Researcher: The target is a terminase small subunit from a marine sediment metagenome, possibly just one domain of it: MTLDELRQEPEYKACTQREQVFLVSYLGNGRNPIEAASVAYDCKDEKSAVSIGRRNLARPPIVAVISKFDGAKPVTISEIWLAIRESMQETGSVRFQATKLAAQMLGVIDKRDGGVDKADITALQELAERENGTDES

The starting minibinder is: SEYSRLEFAAELARALRELVEEDGSISANTVAHARLLEAYAAQIERDGVPEEPEPRRLLEQMREDVRFLLDRA

This is the structural model for those sequences.
Amino acid sequence: MTLDELRQEPEYKACTQREQVFLVSYLGNGRNPIEAASVAYDCKDEKSAVSIGRRNLARPPIVAVISKFDGAKPVTISEIWLAIRESMQETGSVRFQATKLAAQMLGVIDKRDGGVDKADITALQELAERENGTDES
Amino acid sequence: SEYSRLEFAAELARALRELVEEDGSISANTVAHARLLEAYAAQIERDGVPEEPEPRRLLEQMREDVRFLLDRA
């Protein structure tokens, strides 16, 4: 995707003019956020440019445009399931959240985040472990 | 897709012009960057403008936007 094509995208048009200057500078200068901030904002010193540039890279409108420009392909269903399955093999909160998401995607529990019982998630985790591993100790 | 230095420069000039139009004024920092874009446009003309219509259009656009910026310096 070119910068000319990017400026036609709704994600870019949703940015402020200063954000647009930042994005054009950032994408065109080899991803230097300090320089991009110094172009787009009235930075009084390099420390201010570092702070503004770093903060901008975390802002959702900026992230959306960068992702679009990089040509991120739509995630396939197979890629989603692979990532979820790998996360379900973790422990603690990562495993819990991955199992909840898998159950929601399979239609076992409601997509809306309300009424999900931890016991239900724990039961699904135990079932998945039996299907993917051995039963002996 | 890739982009070129000319595409970057032309889009930066346009984004700076749009910022100045919204602000109603131009900062010294923006003038300095407009000067750099002016020098770049001059370098392209010395090296020879590509025959393709799109690069020629971008160069013309960039020069107009740089002129807009520098007229307000």
């Amino acid at each position: 995707m070119t910068l000319d094509e990017l400026r036609q995208e709704p994600e870019y048009k949703a940015c402020t003019q200063r954000e647009q200057v930042f994005l054009v500078s950032y994408l065109g200068n080899g991803r230097n956020p300090i320089e991009a901030a110094s172009v787009a904002y009235d930075c009084k010193d390099e420390k201010s440019a570092v702070s503004i540039g770093r903060r901008n890279l975390a802002r959702p409108p900026i992230v959306a445009v960068i992702s679009k420009f990089d040509g991120a392909k739509p995630v396939t269903i197979s890629e989603i399931w692979l990532a979820i399955r790998e996360s379900m093999q973790e422990t603690g909160s990562v495993r819990f959240q991955a199992t909840k998401l898998a159950a929601q995607m399979l239609g076992v529990i409601d997509k809306r985040d309300g009424g999900v019982d931890k016991a239900d998630i724990t039961a699904l985790q135990e079932l998945a472990e039996r299907e993917n591993g051995t039963d002996e100790s | 897709s890739e982009y070129s230095r000319l595409e970057f420069a032309a889009e930066l000039a346009r984004a700076l012009r749009e910022l100045v139009e919204e602000d109603g004024s131009i900062s010294a920092n923006t003038v300095a960057h407009a000067r750099l874009l002016e020098a770049y446009a001059a370098q392209i003309e010395r090296d020879g403008v590509p025959e393709e219509p799109e690069p020629r259009r971008l160069l013309e656009q960039m020069r107009e936007d740089v002129r807009f910026l520098l007229d307000r310096a």

Modeller: All structures and binding outcomes here come from computed models of the complex, not from measurements.

Researcher: Is there any binding benefit from valine in place of Glu11, glutamate in place of Ala15 and glutamate in place of Asp23, all on the binder's first helix?

Modeller: Yes, a predicted benefit, and this becomes the baseline. Val11 gives up a salt bridge to target Arg7, but escapes the like charge of Asp4 and packs against Leu3 and Val24. Where alanine met only target Val21, Glu15 also reaches Val24, pairs with Arg7 and hydrogen-bonds to Tyr12 and Gln17. Glu23 keeps the salt bridge to target Arg18. The acid seems better placed at 15 than at 11, though no substitution can be credited alone.

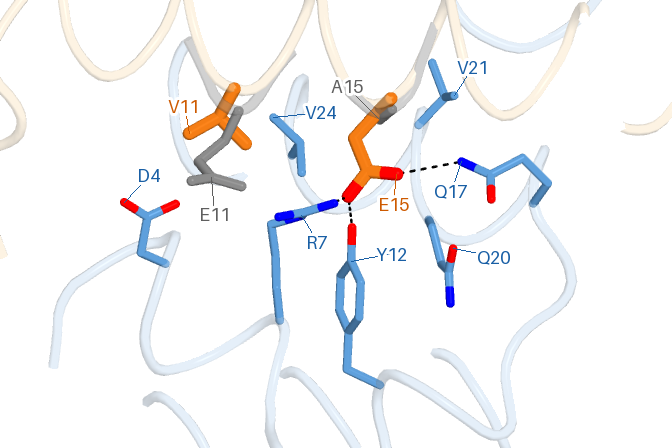
Glutamate at 15 and valine at 11 near target Arg7, Tyr12, Gln17 and Val24, with old side chains gray, new ones orange and target residues blue. The close-ups each come from a single predicted structure, whose polar contacts are dashed; a bond that most other predictions lack is treated as absent in the text.

Researcher: Does the binder gain or lose affinity with asparagine in place of Glu22, tyrosine in place of Ser27 and aspartate in place of Asn29?

Modeller: It loses a great deal of predicted affinity, with no reliable pose. In the baseline, Glu22 only grazes target Gln17, but Ser27, in a loop, hydrogen-bonds to target Asp42, and Asn29, on the second helix, bonds to the target backbone at Ser38, Val39 and Tyr41. Aspartate lacks asparagine's hydrogen-bond donor, which may contribute.

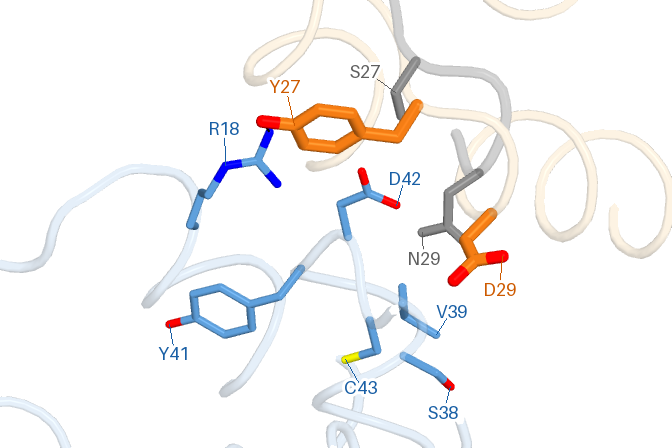
Aspartate at 29 and tyrosine at 27 near target Ser38, Val39, Tyr41 and Asp42.

Researcher: Do arginine in place of Phe8, serine in place of Glu23 and isoleucine in place of Val66 impair binding?

Modeller: Yes, predicted binding is severely impaired. Phe8's packing against target Val24, Ser25 and Gly28 is gone, as is Glu23's salt bridge. The binder docks elsewhere, with Arg8 against target Gln104 and Ile66, on the third helix, against Trp81, Leu106 and Leu124.

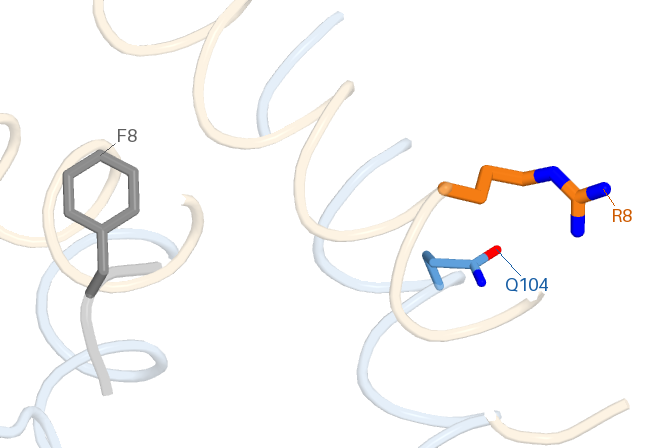
Arginine at 8 beside target Gln104, with the old binder laid onto the new pose.

Researcher: Is it a poorer binder with asparagine in place of Glu7, serine in place of Phe8 and tryptophan in place of Glu23?

Modeller: Yes, far poorer in the prediction, which finds no dependable placement. Removing Glu7's charge near target Asp4 might seem helpful, but serine cannot cover the surface that Phe8 does, and tryptophan cannot form a salt bridge with target Arg18.

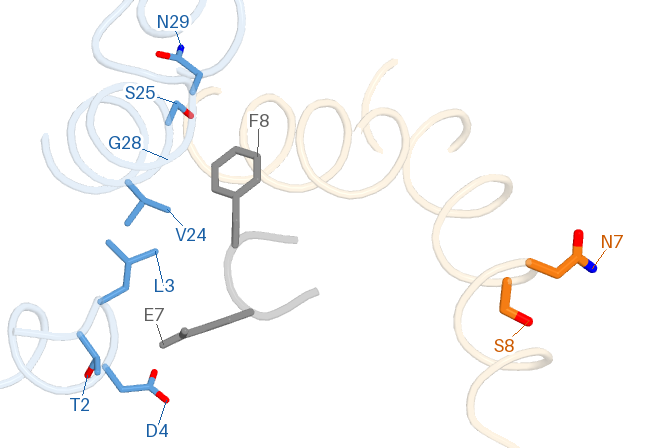
Serine at 8 and asparagine at 7, overlaid on the earlier pose near target Asp4, Val24 and Gly28.

Researcher: Do serine in place of Phe8, tyrosine in place of Leu19 and glutamine in place of Asn29 leave binding intact?

Modeller: No, predicted binding falls sharply and the docking is uncertain. Besides removing the Phe8 ring, this step enlarges the residue lying against target Gln17 and Arg18 and lengthens the amide that bonds to the target backbone. Any of these could be responsible.

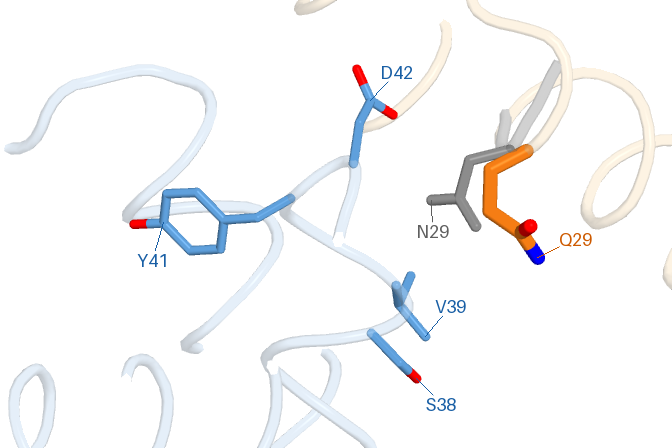
Glutamine at 29, overlaid on the earlier pose near target Ser38, Val39 and Tyr41.

Researcher: Is there any benefit from glycine in place of Tyr3, methionine in place of Phe8 and leucine in place of Asn29?

Modeller: None. They are a large predicted liability, and no convincing pose emerges. Glycine removes the side chain that packs against target Thr2, Leu3 and Phe69. Methionine is nonpolar but lacks phenylalanine's flat face, and leucine's side chain cannot hydrogen-bond.

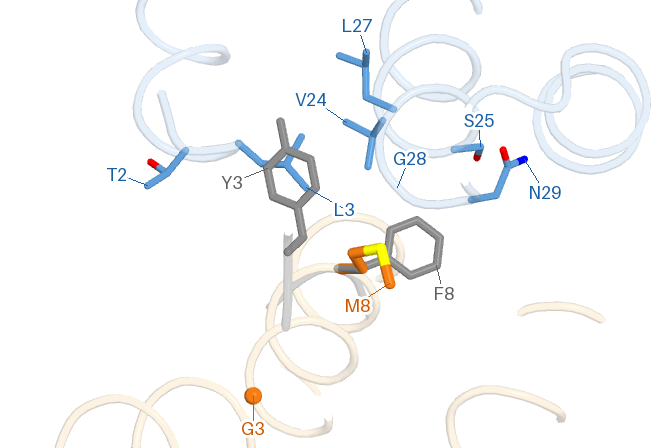
Methionine at 8 and glycine at 3, overlaid on the earlier pose near target Thr2, Leu3 and Val24.

Researcher: Does threonine in place of Asn29, on its own, gain or lose affinity?

Modeller: It loses heavily in the prediction. Thr29 only brushes target Ser38, Val39 and Asp42, without the backbone hydrogen bonds. The binder shifts, and its Leu12 no longer packs against Val39. Polarity alone seems insufficient here, and the reach and geometry of asparagine's amide probably matter.

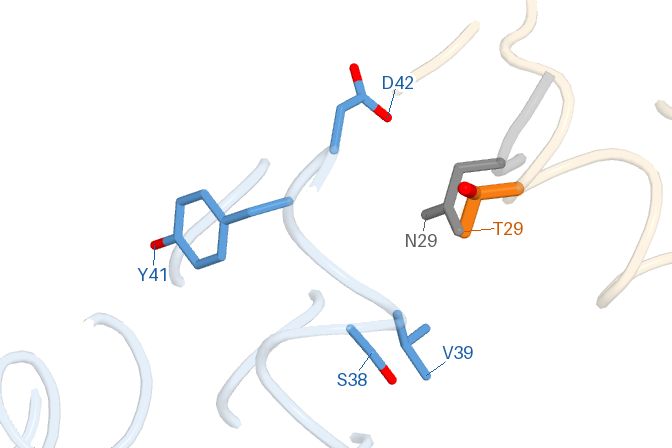
Threonine at 29 near target Ser38, Val39 and Asp42.

Researcher: Does tyrosine in place of Leu59, on the third helix, impair binding?

Modeller: No, it improves predicted binding and is carried into the baseline. Neither residue makes lasting contact with the target. Elsewhere, binder Glu7 gains a hydrogen bond to target Thr2, and Phe8 extends its packing to target Leu3 and Asn29. Tyrosine may alter how the binder's helices sit together, but the contacts don't reveal how.

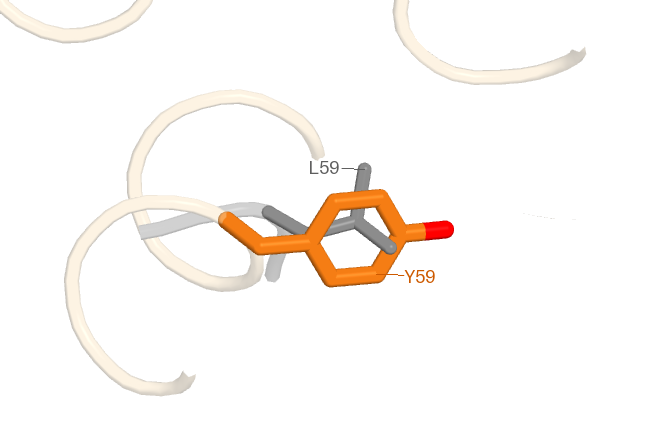
Tyrosine at 59, with no target residue close enough to be drawn.

Researcher: Is it a poorer binder with valine in place of Leu12, on the first helix?

Modeller: Yes, it is predicted to be much poorer. Both residues only lightly touch target Val24, Ser25 and Val39, which hardly explains so large a loss. A light contact with Val21 goes, and so does binder Asn29's bond to the Val39 backbone, so leucine may help position its neighbours.

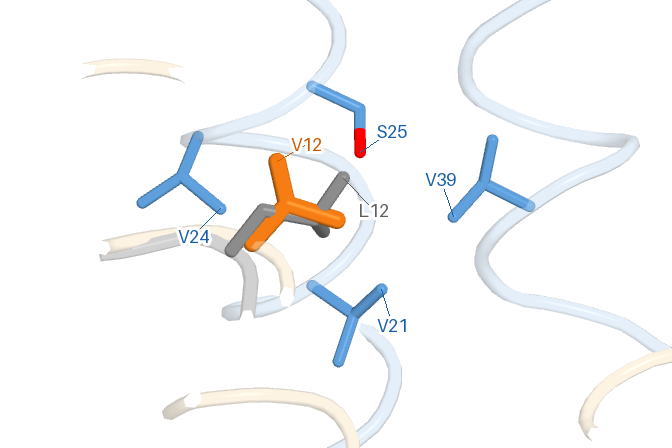
Valine at 12 near target Val21, Val24, Ser25 and Val39.

Researcher: Does lysine in place of Glu7 leave binding intact?

Modeller: No, modelled binding is badly impaired. Lysine forms a salt bridge with target Asp4, but gives up glutamate's hydrogen bonds to Thr2 and the Asp4 backbone. Binder Phe8 and Val11 both lose target Leu3, and Phe8 also loses target Asn29. Accepting hydrogen bonds here appears to be worth more than the new charge pair.

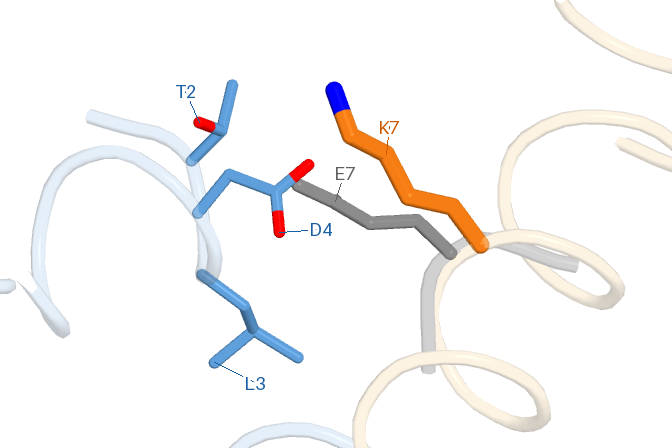
Lysine at 7 near target Thr2, Leu3 and Asp4.

Researcher: Is there any benefit from isoleucine in place of Val11?

Modeller: None, it is a major predicted liability. Isoleucine keeps target Leu3 and Val24 but meets Asp4 instead of Arg7. Binder Glu7 loses its bond to Thr2, and Phe8 its contact with target Asn29. The space may be too snug for an extra carbon.

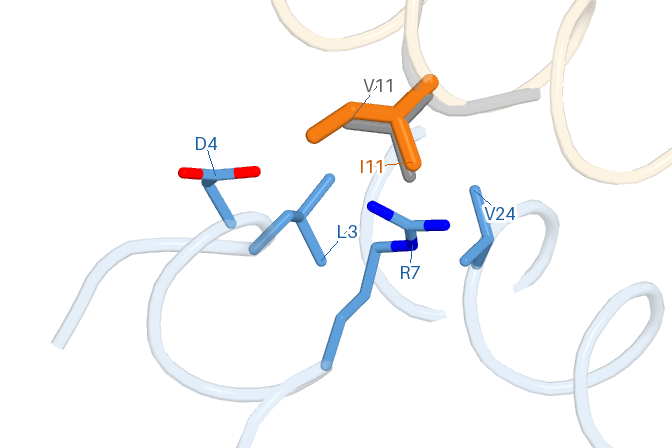
Isoleucine at 11 near target Leu3, Asp4, Arg7 and Val24.

Researcher: Do serine in place of Glu15, arginine in place of Leu19 and tyrosine in place of Glu22 gain or lose affinity?

Modeller: Predicted affinity drops steeply. Ser15 keeps only target Val21, dropping the polar links to Arg7, Tyr12 and Gln17. Arg19 pairs with target Asp42 and bonds to the Ala40 backbone, but brings positive charge close to Arg18. Tyr22 rests against target Gln17. The new contacts apparently don't offset the costs.

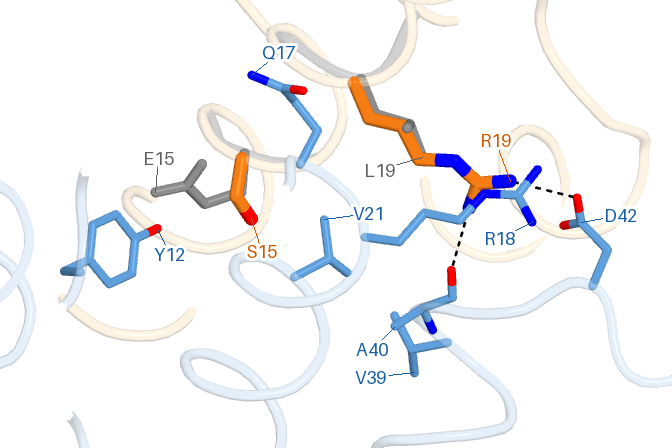
Serine at 15 and arginine at 19 near target Gln17, Arg18, Val21 and Asp42.

Researcher: Do methionine in place of Phe8, glutamine in place of Glu18 and phenylalanine in place of Leu19 impair binding?

Modeller: Yes, greatly according to the model, which cannot place the binder with confidence. The broad Phe8 ring is removed, neutral glutamine cannot keep Glu18's salt bridge to target Arg7, and position 19 gets bulkier. Their separate effects are unknown.

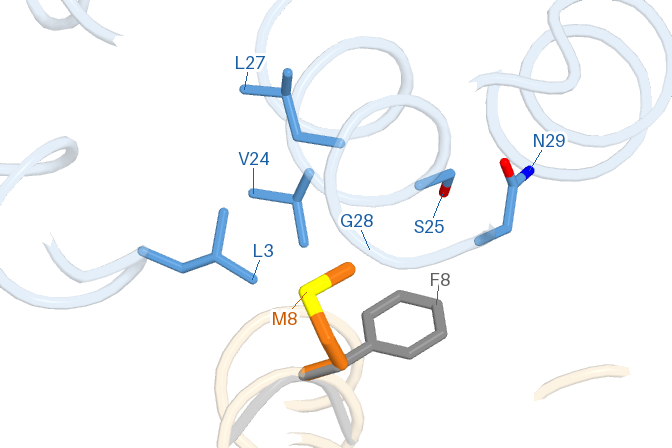
Methionine at 8, overlaid on the earlier pose near target Leu3, Val24, Gly28 and Asn29.

Researcher: Is it a poorer binder with only serine in place of Leu19?

Modeller: Yes, a far poorer one in the prediction, with no trustworthy pose. Leucine lies against target Gln17 and Arg18, polar residues whose carbon stems can still support nonpolar packing. Serine is probably too small and polar to supply that.

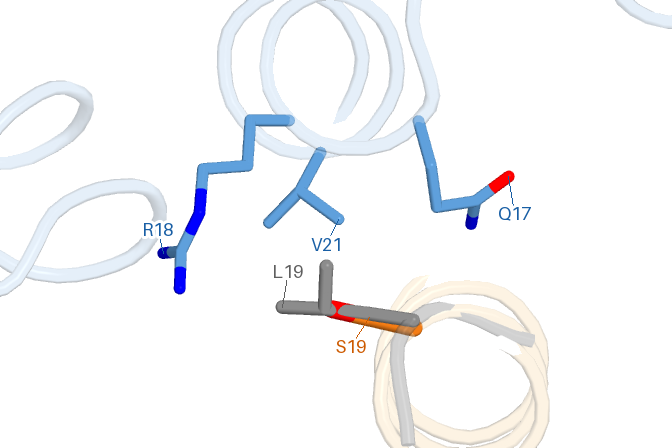
Serine at 19 near target Gln17, Arg18 and Val21.

Researcher: Does lysine in place of Glu15 leave binding intact?

Modeller: No, predicted binding suffers greatly. Lysine hydrogen-bonds to target Gln17 and Gln20, but the Arg7 salt bridge, the Tyr12 bond and the packing against Val21 and Val24 all go. This lone substitution supports the idea that the site beside target Arg7 prefers an acid.

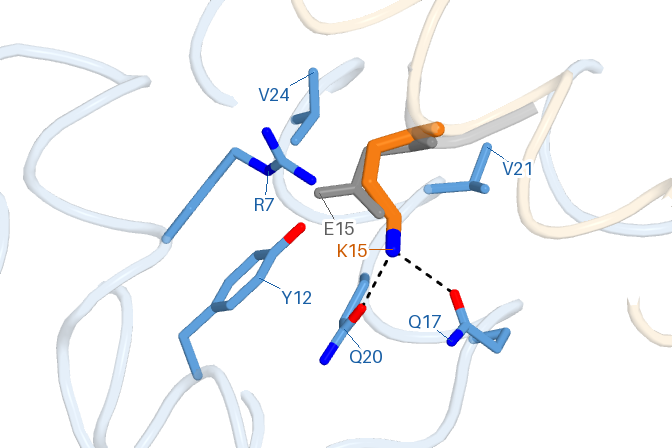
Lysine at 15 near target Arg7, Tyr12, Gln17 and Gln20.

Researcher: Is there any benefit from glutamine in place of Glu7, methionine in place of Leu12 and threonine in place of Glu23?

Modeller: None, the predicted cost is large. Gln7 touches target Thr2 without glutamate's hydrogen bonds, and Thr23 merely grazes target Arg18. Met12 packs more firmly against target Val24 and Ser25, but binder Phe8 loses target Ser25 and Asn29, and Leu16 loses Val21. Closer packing at one position may come at its neighbours' expense.

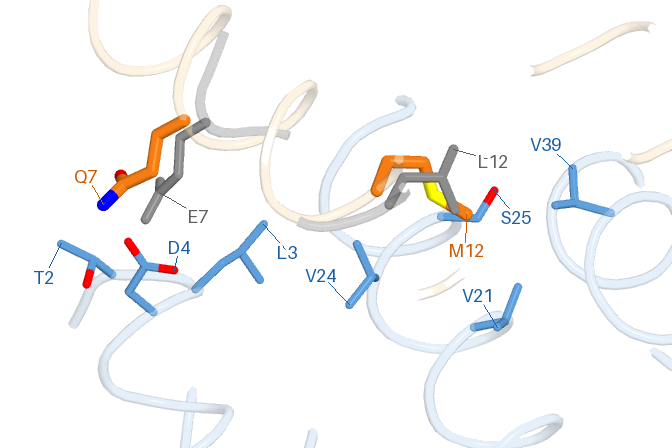
Glutamine at 7 and methionine at 12 near target Thr2, Asp4, Val24 and Ser25.

Researcher: Does asparagine in place of Leu16, on the first helix, gain or lose affinity?

Modeller: It loses much of its predicted affinity, and no pose is reliable. Leucine packs against target Val21, a nonpolar side chain that offers an amide no bonding partner. Asparagine also favors helices less, which could add to the loss.

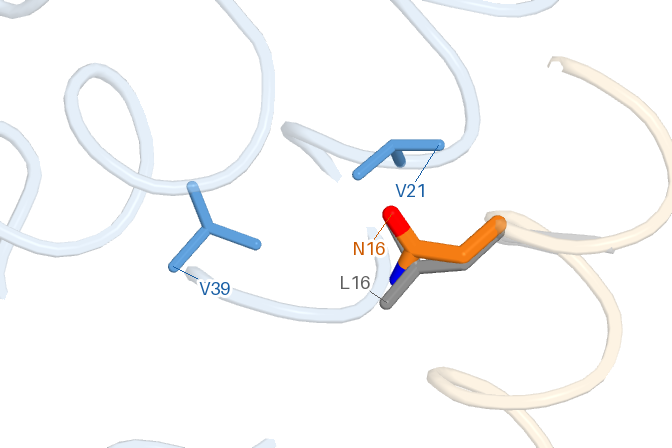
Asparagine at 16, overlaid on the earlier pose near target Val21 and Val39.

Researcher: Does glycine in place of Asn29 impair binding?

Modeller: Yes, predicted binding is strongly impaired. The hydrogen bonds to the target backbone at Ser38 and Val39 vanish, and glycine holds no contact of its own. As with threonine, this points to asparagine's amide as an anchor.

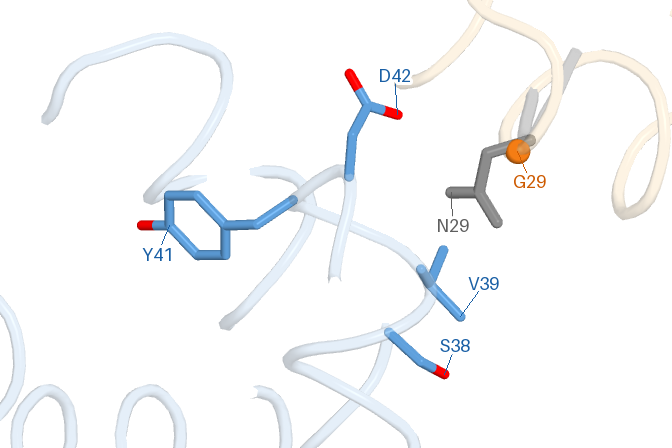
Glycine at 29 near target Ser38 and Val39.

Researcher: Is it a poorer binder with alanine in place of Val11, alanine in place of Glu15 and glutamine in place of Leu19?

Modeller: Yes, it is expected to be far poorer. Ala11 keeps only target Leu3 and Ala15 only Val21, while Gln19 meets Arg18 and Val21 but leaves Gln17. Target Arg7 loses Glu15 as a partner and now has binder Arg14 close by, a likely repulsion.

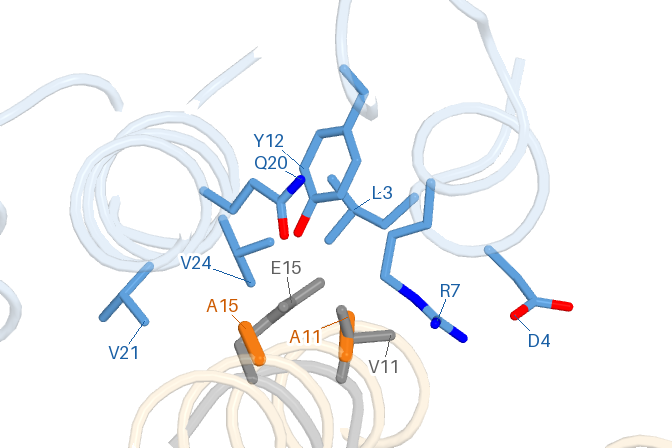
Alanines at 11 and 15 near target Leu3, Arg7, Val21 and Val24.

Researcher: Which design is best overall?

Modeller: The one combining Val11, Glu15, Glu23 and Tyr59. It is predicted to bind far better than the start, with a confidently modelled interface: SEYSRLEFAAVLARELRELVEEEGSISANTVAHARLLEAYAAQIERDGVPEEPEPRRLYEQMREDVRFLLDRA

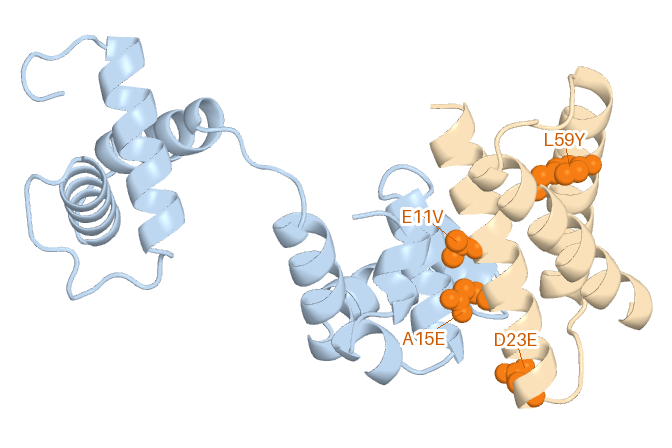
The whole final complex, target pale blue and binder pale orange, with side chains that differ from the start as orange spheres.

Researcher: What does this target want from a binder?

Modeller: The predictions favor a helix with well-fitted nonpolar side chains: Phe8 and Val11 against target Leu3 and Val24, Leu16 against Val21, and Leu19 against Gln17 and Arg18. Binder Leu12 and Tyr59 seem to help indirectly.

They also favor acids around that packing: Glu7 bonding to target Thr2 and the Asp4 backbone, Glu15 and Glu18 pairing with Arg7, and Glu23 with Arg18. Beyond that helix, binder Ser27 bonds to target Asp42 and Asn29 to the backbone at Ser38 and Val39. The evidence for Phe8, Glu18, Glu23 and Ser27 is less direct, since they change only alongside other residues.

On the binder, the predictions argue against lysine at 7 or 15, extra bulk at 11, a shorter side chain at 12, small polar residues at 16 or 19, and giving up the asparagine at 29.